# Side-chain changes in a nanobody modelled against a sugar ABC transporter substrate-binding protein

A lone tryptophan marks the site considered here, among the hydrophobic and charged residues of a largely helical surface. The target is a sugar ABC transporter substrate-binding protein from Amycolatopsis, possibly a single domain of it, and the binder is a 116-residue nanobody (VHH). All structures and binding outcomes below are computed predictions rather than measurements.

Target sequence: MLQAQGPTFLPLTADAAARIGASTVLSRAAEADETANACWTSLLAGCSSAARWGLDTRLRRLSEATSVYVGTRWWFSEGSAHRRRVANAQTCIEEAVTEGDGQEFAKAFMGYDHAMACAVVAAGQGHDRHRRS

Starting nanobody: QVQLVESGGGLVRTGGSLRLSCAASGSVSRIYSMKWYRQAPGLQREWIATILSGGLRIYASSVEGRFTGSRENEETVYLYLNNLEPEDTAVYYCEVRLFGERQTYWGQGTQVTVSS

Structure prediction before any mutation:
């Protein structure tokens, strides 16, 4: 059975944040997802505008919320591989916007969502380790 | 184009163990996420596990510590059910989403029945 989900660009991040109780991350992911949908629609319509609908601001707020949730120390030490994957994926999103490539935008966002979700889950597993001892 | 087949269900006694599998067939790209759900008669489908890259897993509190998800390869995921209780009786489903695609795929389900 094939089932189309509604358009979302951060479904893994939002779902992971909700399940582990990272409420600020969830809120920022929802805001970024809404803006990503608007940007993507503009790119697919062939608009050559920057189509940046405040997306860079929304991704920055999501990164900031994630940094607060996971802890800055972790983000720049044990979590640095995750942080770098997120940053690299964000670069791919920005390149797709610059080139006006809606297909590449969607692909890059999927990589971003996966990287961000993994970061949130990895940090949550660290918190659970302390609680379980 | 992608077909999912769950298997490994069956009848076990309380305290028993089972291994469920979810095998994807067809032309598959890399798996973006794989989730396990279950549905007992008369109840809503309940999320129980999410399996991501690098050994990362999230479990529902009702199964945490007893169930373990693992990924055999790009096409097959397992769910190990340990210390089973009668309330674990349900049809178990896997849901897969692939990189490069927006839709999700569901299997037909496999029945798990735990007797006292």
């Amino acid at each position: 059975m094939l089932q189309a989900q509604g358009p979302t660009f951060l479904p893994l991040t939002a779902d992971a944040a909700a399940r582990i109780g990272a409420s600020t991350v969830l809120s920022r992911a929802a805001e970024a997802d809404e803006t990503a949908n608007a940007c993507w629609t503009s790119l697919l319509a062939g608009c050559s505008s920057a189509a940046r609908w405040g997306l860079d601001t929304r991704l920055r707020r999501l990164s900031e919320a994630t940094s607060v949730y996971v802890g800055t120390r972790w983000w720049f030490s044990e979590g640095s591989a995750h942080r770098r994957r997120v940053a690299n994926a964000q670069t791919c999103i920005e390149e797709a916007v610059t080139e006006g490539d809606g297909q590449e935008f969607a692909k890059a966002f999927m990589g971003y969502d996966h990287a961000m979700a993994c970061a949130v889950v990895a940090a949550g597993q660290g918190h659970d380790r302390h609680r379980r001892s | 184009q992608v077909q999912l087949v769950e298997s490994g269900g069956g009848l076990v006694r309380t305290g028993g163990s089972l291994r469920l599998s979810c095998a994807a067939s067809g032309s598959v790209s890399r798996i973006y996420s794989m989730k396990w759900y279950r549905q007992a008669p008369g109840l809503q489908r309940e999320w129980i596990a999410t399996i991501l890259s690098g050994g990362l897993r999230i479990y529902a509190s009702s199964v945490e510590g007893r169930f373990t998800g693992s990924r055999e390869n790009e096409e097959t995921v397992y769910l190990y059910l340990n210390n089973l209780e009668p309330e674990d009786t349900a049809v178990y489903y896997c849901e897969v989403r692939l990189f490069g695609e927006r839709q999700t795929y569901w299997g037909q389900g496999t029945q798990v029945t735990v007797s006292s």

Numbering is sequential along each chain and follows no antibody scheme. Changes are always in the binder, and each step is made on and compared with the current lead, initially the starting design.

## Step 1: I58M

The I58M variant is predicted to bind far more weakly than the current lead. In CDR2, methionine reaches the same target residues as isoleucine, A16 and V121, but the pose shifts and binder S53 loses its hydrogen bond to target H114. The longer, unbranched side chain may seat the loop differently.

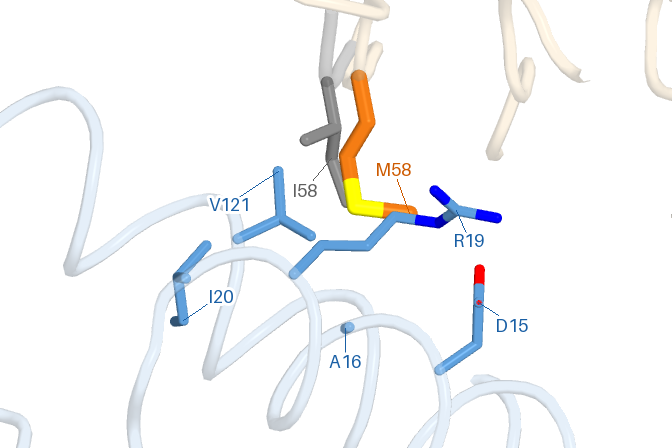
I58M near target A16 and V121, with the old side chain gray, the new one orange and target residues blue. The close-ups each come from a single predicted structure, whose polar contacts are dashed; a bond that most other predictions lack is treated as absent in the text.

## Step 2: S33I

With S33I, predicted binding drops sharply. The CDR1 serine rests against target L12, a plausible partner for isoleucine, yet the variant has no reliable pose from which to read a cause.

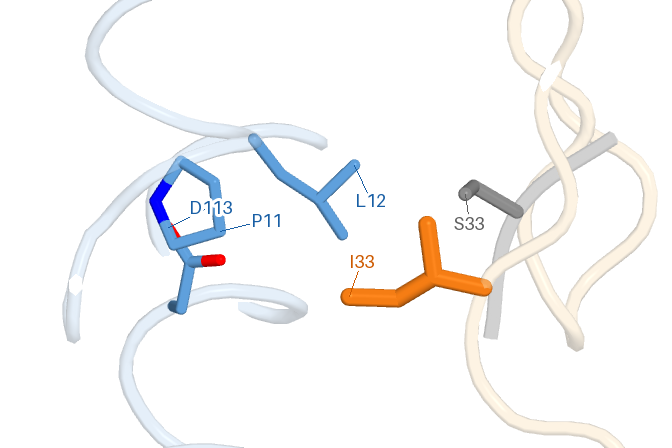
S33I with target P11, L12 and D113.

## Step 3: F99P

F99P registers as a large predicted loss. The CDR3 phenylalanine lies against target M110 and H114, whereas proline makes no lasting contact. Binder Y32 also loses its packing and hydrogen bond with target D113, suggesting that position 99 helps support CDR1.

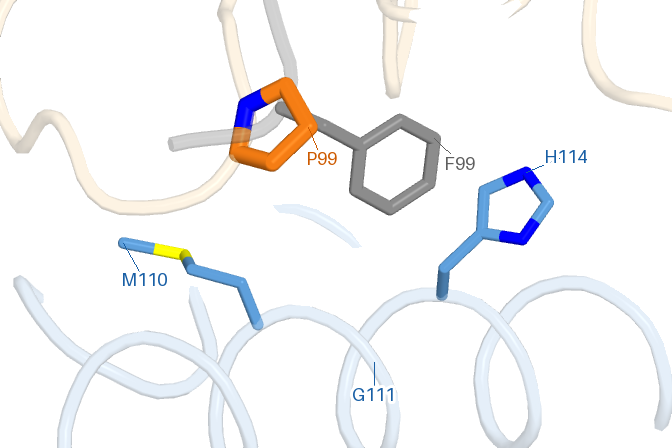
F99P with target M110, G111 and H114.

## Step 4: K35R

The verdict on K35R is reduced predicted binding. Both side chains at this CDR1 position form a salt bridge with target D15, but in the variant binder R97 leaves target M110. The bulkier guanidinium group may disturb its neighbours despite supplying the same charge.

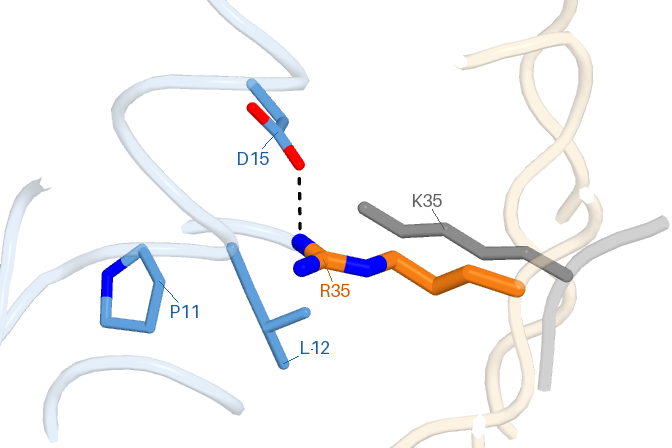
K35R with target P11, L12 and D15.

## Step 5: R57Y+I58M+R102F

For R57Y+I58M+R102F, binding is expected to improve, and this variant becomes the current lead. In CDR3, R102 touches only target W40, while F102 nestles among T8, F9, W40 and A106, a mostly nonpolar patch suited to an aromatic ring. In CDR2, M58 adds target D15 to A16 and V121, and Y57 only grazes V121 and Q125, where R57 has a backbone hydrogen bond to Q125. Binder R97 loses its packing against target M110.

No single change can be credited, although the earlier result for I58M alone implies that its effect depends on context or is outweighed here.

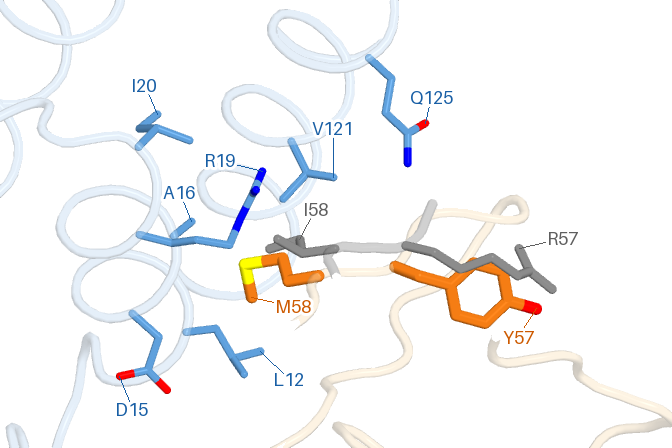
I58M and R57Y with target D15, A16, V121 and Q125.

## Step 6: F99R

After F99R, modelled binding deteriorates severely. Arginine puts a charge where the ring meets target M110 and H114, probably a poor match for that surface, but no dependable pose emerges to confirm this.

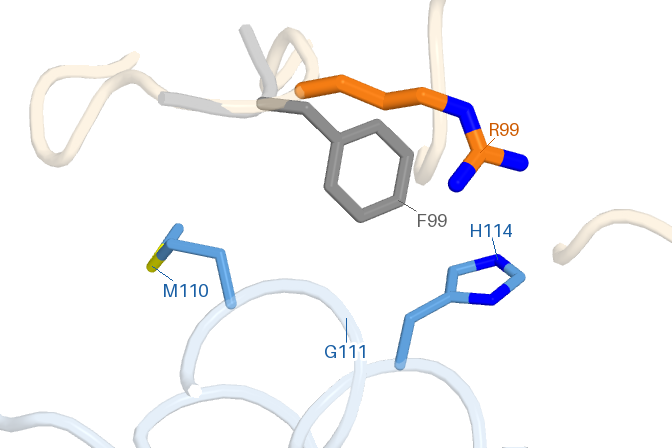
F99R with target M110, G111 and H114.

## Step 7: M58N

The M58N variant is a much weaker predicted binder than the current lead. Asparagine trades contacts with target D15, A16 and V121 for R19, and the salt bridge from binder K35 to D15 disappears. A short amide seems unable to replace hydrophobic bulk here.

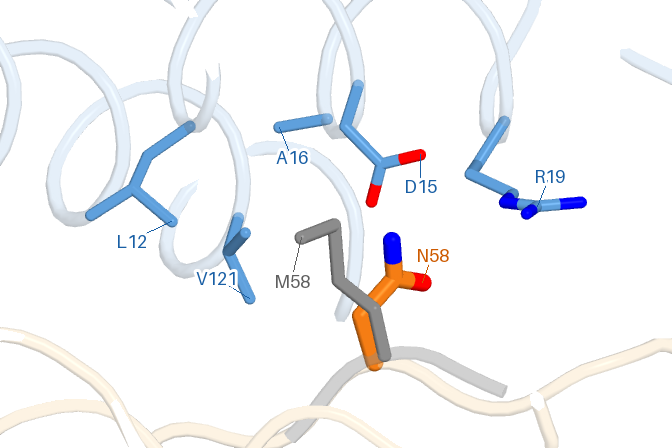
M58N with target D15, A16, R19 and V121.

## Step 8: Y32T

With Y32T, predicted binding falls steeply. The CDR1 tyrosine contacts target L12, M110 and H114 and hydrogen-bonds to D113, while threonine only brushes H114. Binder F99 also comes away from M110 and H114. Target R19 gains a backbone hydrogen bond from binder Y59 and a salt bridge from binder E64, which apparently cannot compensate.

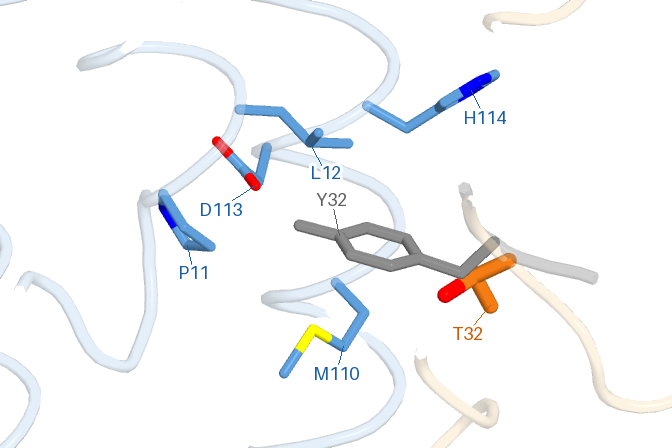
Y32T with target L12, M110, D113 and H114.

## Step 9: S53M+L56Y+R97Y

S53M+L56Y+R97Y amounts to a large predicted loss. In CDR2, M53 makes a backbone hydrogen bond to target H114, which serine only skims, and Y56 keeps target C118 but exchanges V121 and A122 for H82. In CDR3, Y97 turns marginal contacts into packing against target P11 and a hydrogen bond to the T8 backbone.

Meanwhile, binder M58 leaves target D15 and binder F99 leaves H114. The three larger or stiffer side chains may crowd the interface, but their effects cannot be separated.

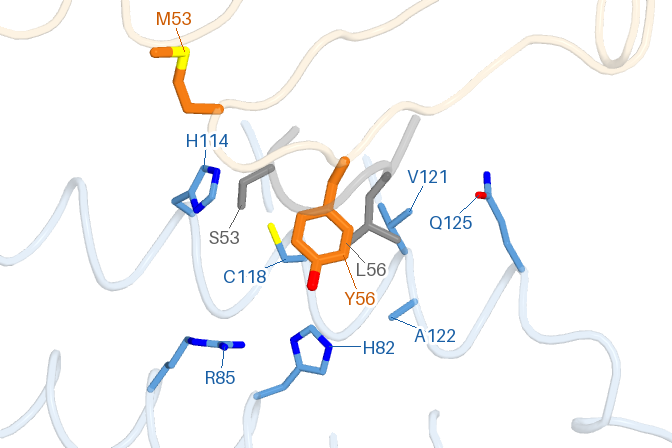
L56Y and S53M with target H82, H114, C118, V121 and A122.

## Step 10: Y32K

The verdict on Y32K is greatly reduced predicted binding. Lysine could in principle pair with target D113, but it lacks the flat ring that meets L12, M110 and H114. With no trustworthy pose, that explanation remains tentative.

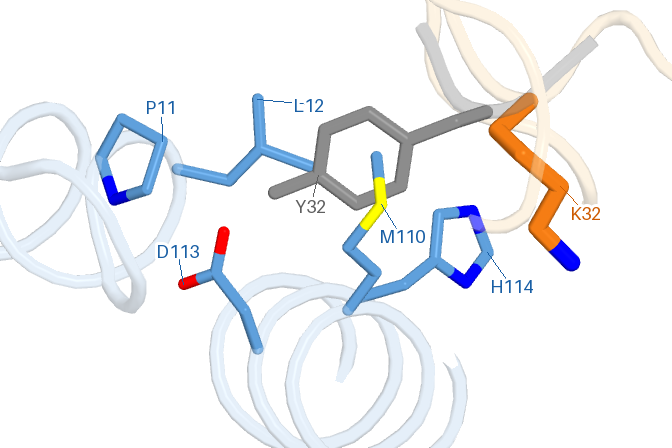
Y32K, laid onto the earlier design's pose, with target L12, M110, D113 and H114.

## Step 11: F102L

For the F102L variant, binding is expected to weaken. Leucine retains target T8, F9 and W40 and swaps A106 for M110, while binder R97 gains a hydrogen bond to the T8 backbone. The inference is that a ring complements the target's two aromatic residues better than an aliphatic chain does.

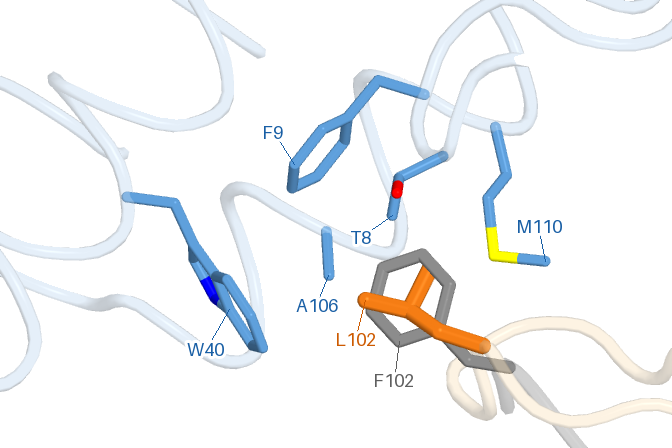
F102L with target T8, F9, W40, A106 and M110.

## Step 12: M58S

After M58S, computed binding declines sharply. Methionine spans target D15, A16 and V121, whereas serine hardly reaches R19 and V121. As with asparagine, a small polar residue probably leaves this space underfilled.

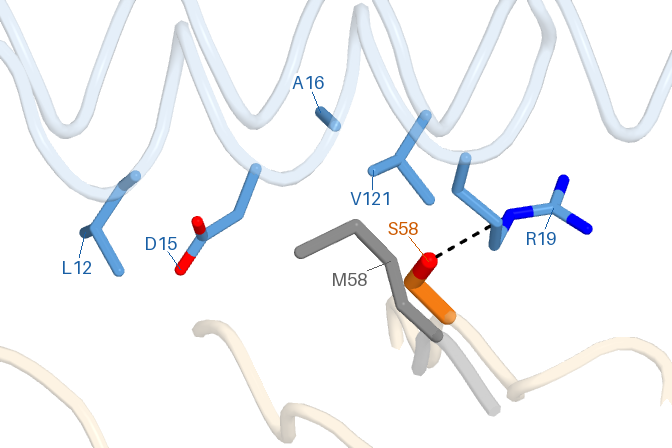
M58S with target D15, A16, R19 and V121.

## Step 13: F99Y

The F99Y variant is a stronger predicted binder and becomes the current lead. Tyrosine keeps the contact with target M110, loses that with H114 and shows no new hydrogen bond. The contacts do not explain the gain, though it preserves the aromatic ring that proline and arginine lack.

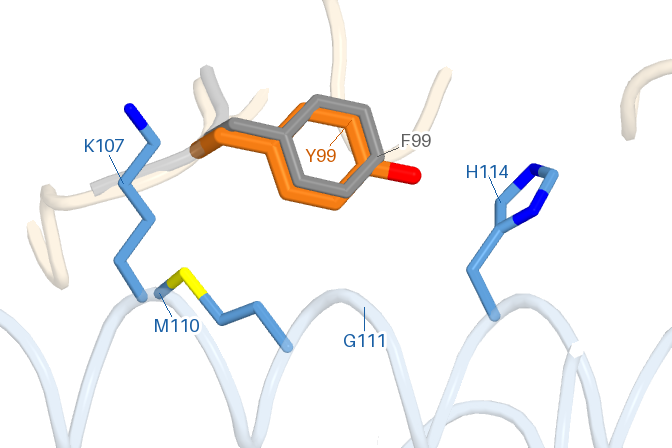
F99Y with target K107, M110, G111 and H114.

## Step 14: L52S

With L52S, predicted binding is far lower. The CDR2 leucine sits among target L12, H114, A117, C118 and V121, while serine offers only a hydrogen bond to H114. The pose shifts, separating binder Y32, S33 and W47 from their packing partners, target D113, L12 and R19 respectively.

New contacts join binder Y32 to the target M110 backbone, binder L56 to target L12 and binder E64 to target R19. These seem a poor substitute for a hydrophobic anchor.

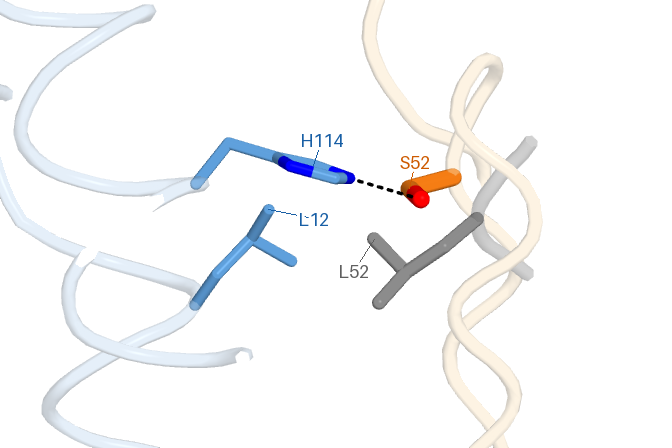
L52S with target L12 and H114, the old binder laid onto the new pose.

## Step 15: Y32F

Y32F comes out as a large predicted loss. Without the hydroxyl, the ring has no hydrogen bond to target D113 and lies against M110, G111 and H114, away from L12. Binder R97 regains M110, but binder S33, K35 and Y57 lose their links to target L12, D15 and Q125 respectively. The hydroxyl thus appears to position the ring and, through it, much of the interface.

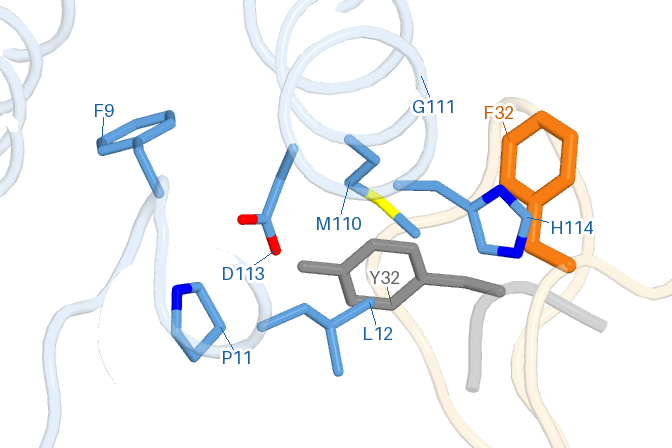
Y32F with target L12, M110, G111, D113 and H114.

## Step 16: Y32R+S33G+Y57N

The verdict on Y32R+S33G+Y57N is much poorer predicted binding, with no credible pose. The replaced residues supply the hydrogen bond to target D113, packing against L12 and a backbone hydrogen bond to Q125. Earlier steps make the loss of Y32 a likely contributor, but it is not isolated here.

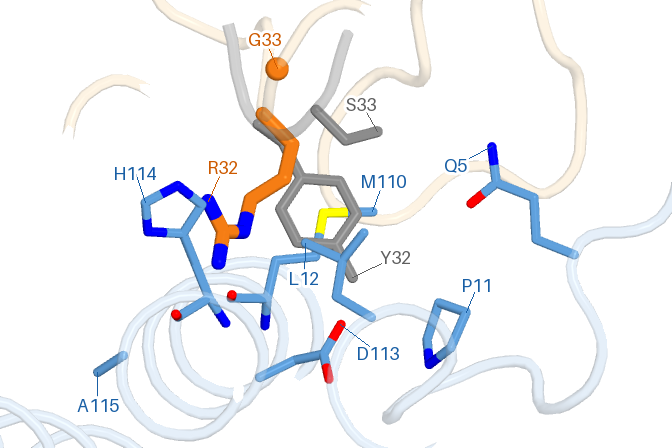
Y32R and S33G, laid onto the earlier design's pose, with target L12, M110, D113 and H114.

## Step 17: S33I

For S33I on this background, binding is predicted to improve, and the variant becomes the current lead. Isoleucine meets target L12 as serine does, with more nonpolar surface, and binder Y59 gains a backbone hydrogen bond to target R19. The same change fares very badly in step 2, so the intervening changes presumably let the interface accommodate it.

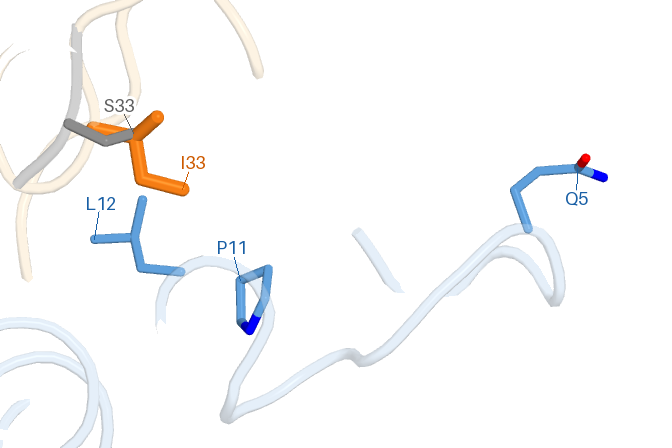
S33I with target Q5, P11 and L12.

## The resulting design

The best design overall carries S33I+R57Y+I58M+F99Y+R102F. It is predicted to bind far better than the starting nanobody, and its interface is modelled with confidence.

Final nanobody: QVQLVESGGGLVRTGGSLRLSCAASGSVSRIYIMKWYRQAPGLQREWIATILSGGLYMYASSVEGRFTGSRENEETVYLYLNNLEPEDTAVYYCEVRLYGEFQTYWGQGTQVTVSS

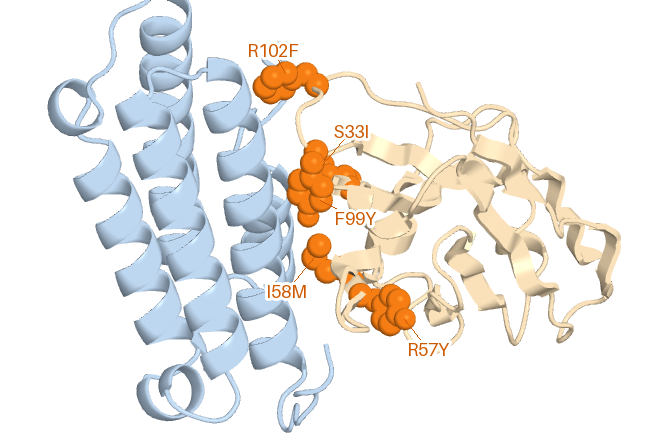
The final complex, with the target pale blue, the binder pale orange and side chains that differ from the start as orange spheres.

## What the predictions favor at this site

The predictions favor tyrosine at binder position 32, with its ring against target L12, M110 and H114 and its hydroxyl bonded to D113. They also favor aromatic residues in CDR3: tyrosine at 99 against target M110, and phenylalanine at 102 beside target F9 and W40.

In CDR2, the hydrophobic binder residues L52, L56 and M58 cover the helical face around target A117, C118 and V121. Binder K35 pairs with target D15 and is preferred to arginine, while binder Y59 and E64 engage target R19.

The changes to avoid are any tested replacement of Y32, small polar residues at 52 or 58, and proline or arginine at 99. New hydrogen bonds and salt bridges do not rescue variants that lose central packing. I33 and M58 are conditional choices, since each is strongly disfavored alone on the starting design yet belongs to the best predicted combination.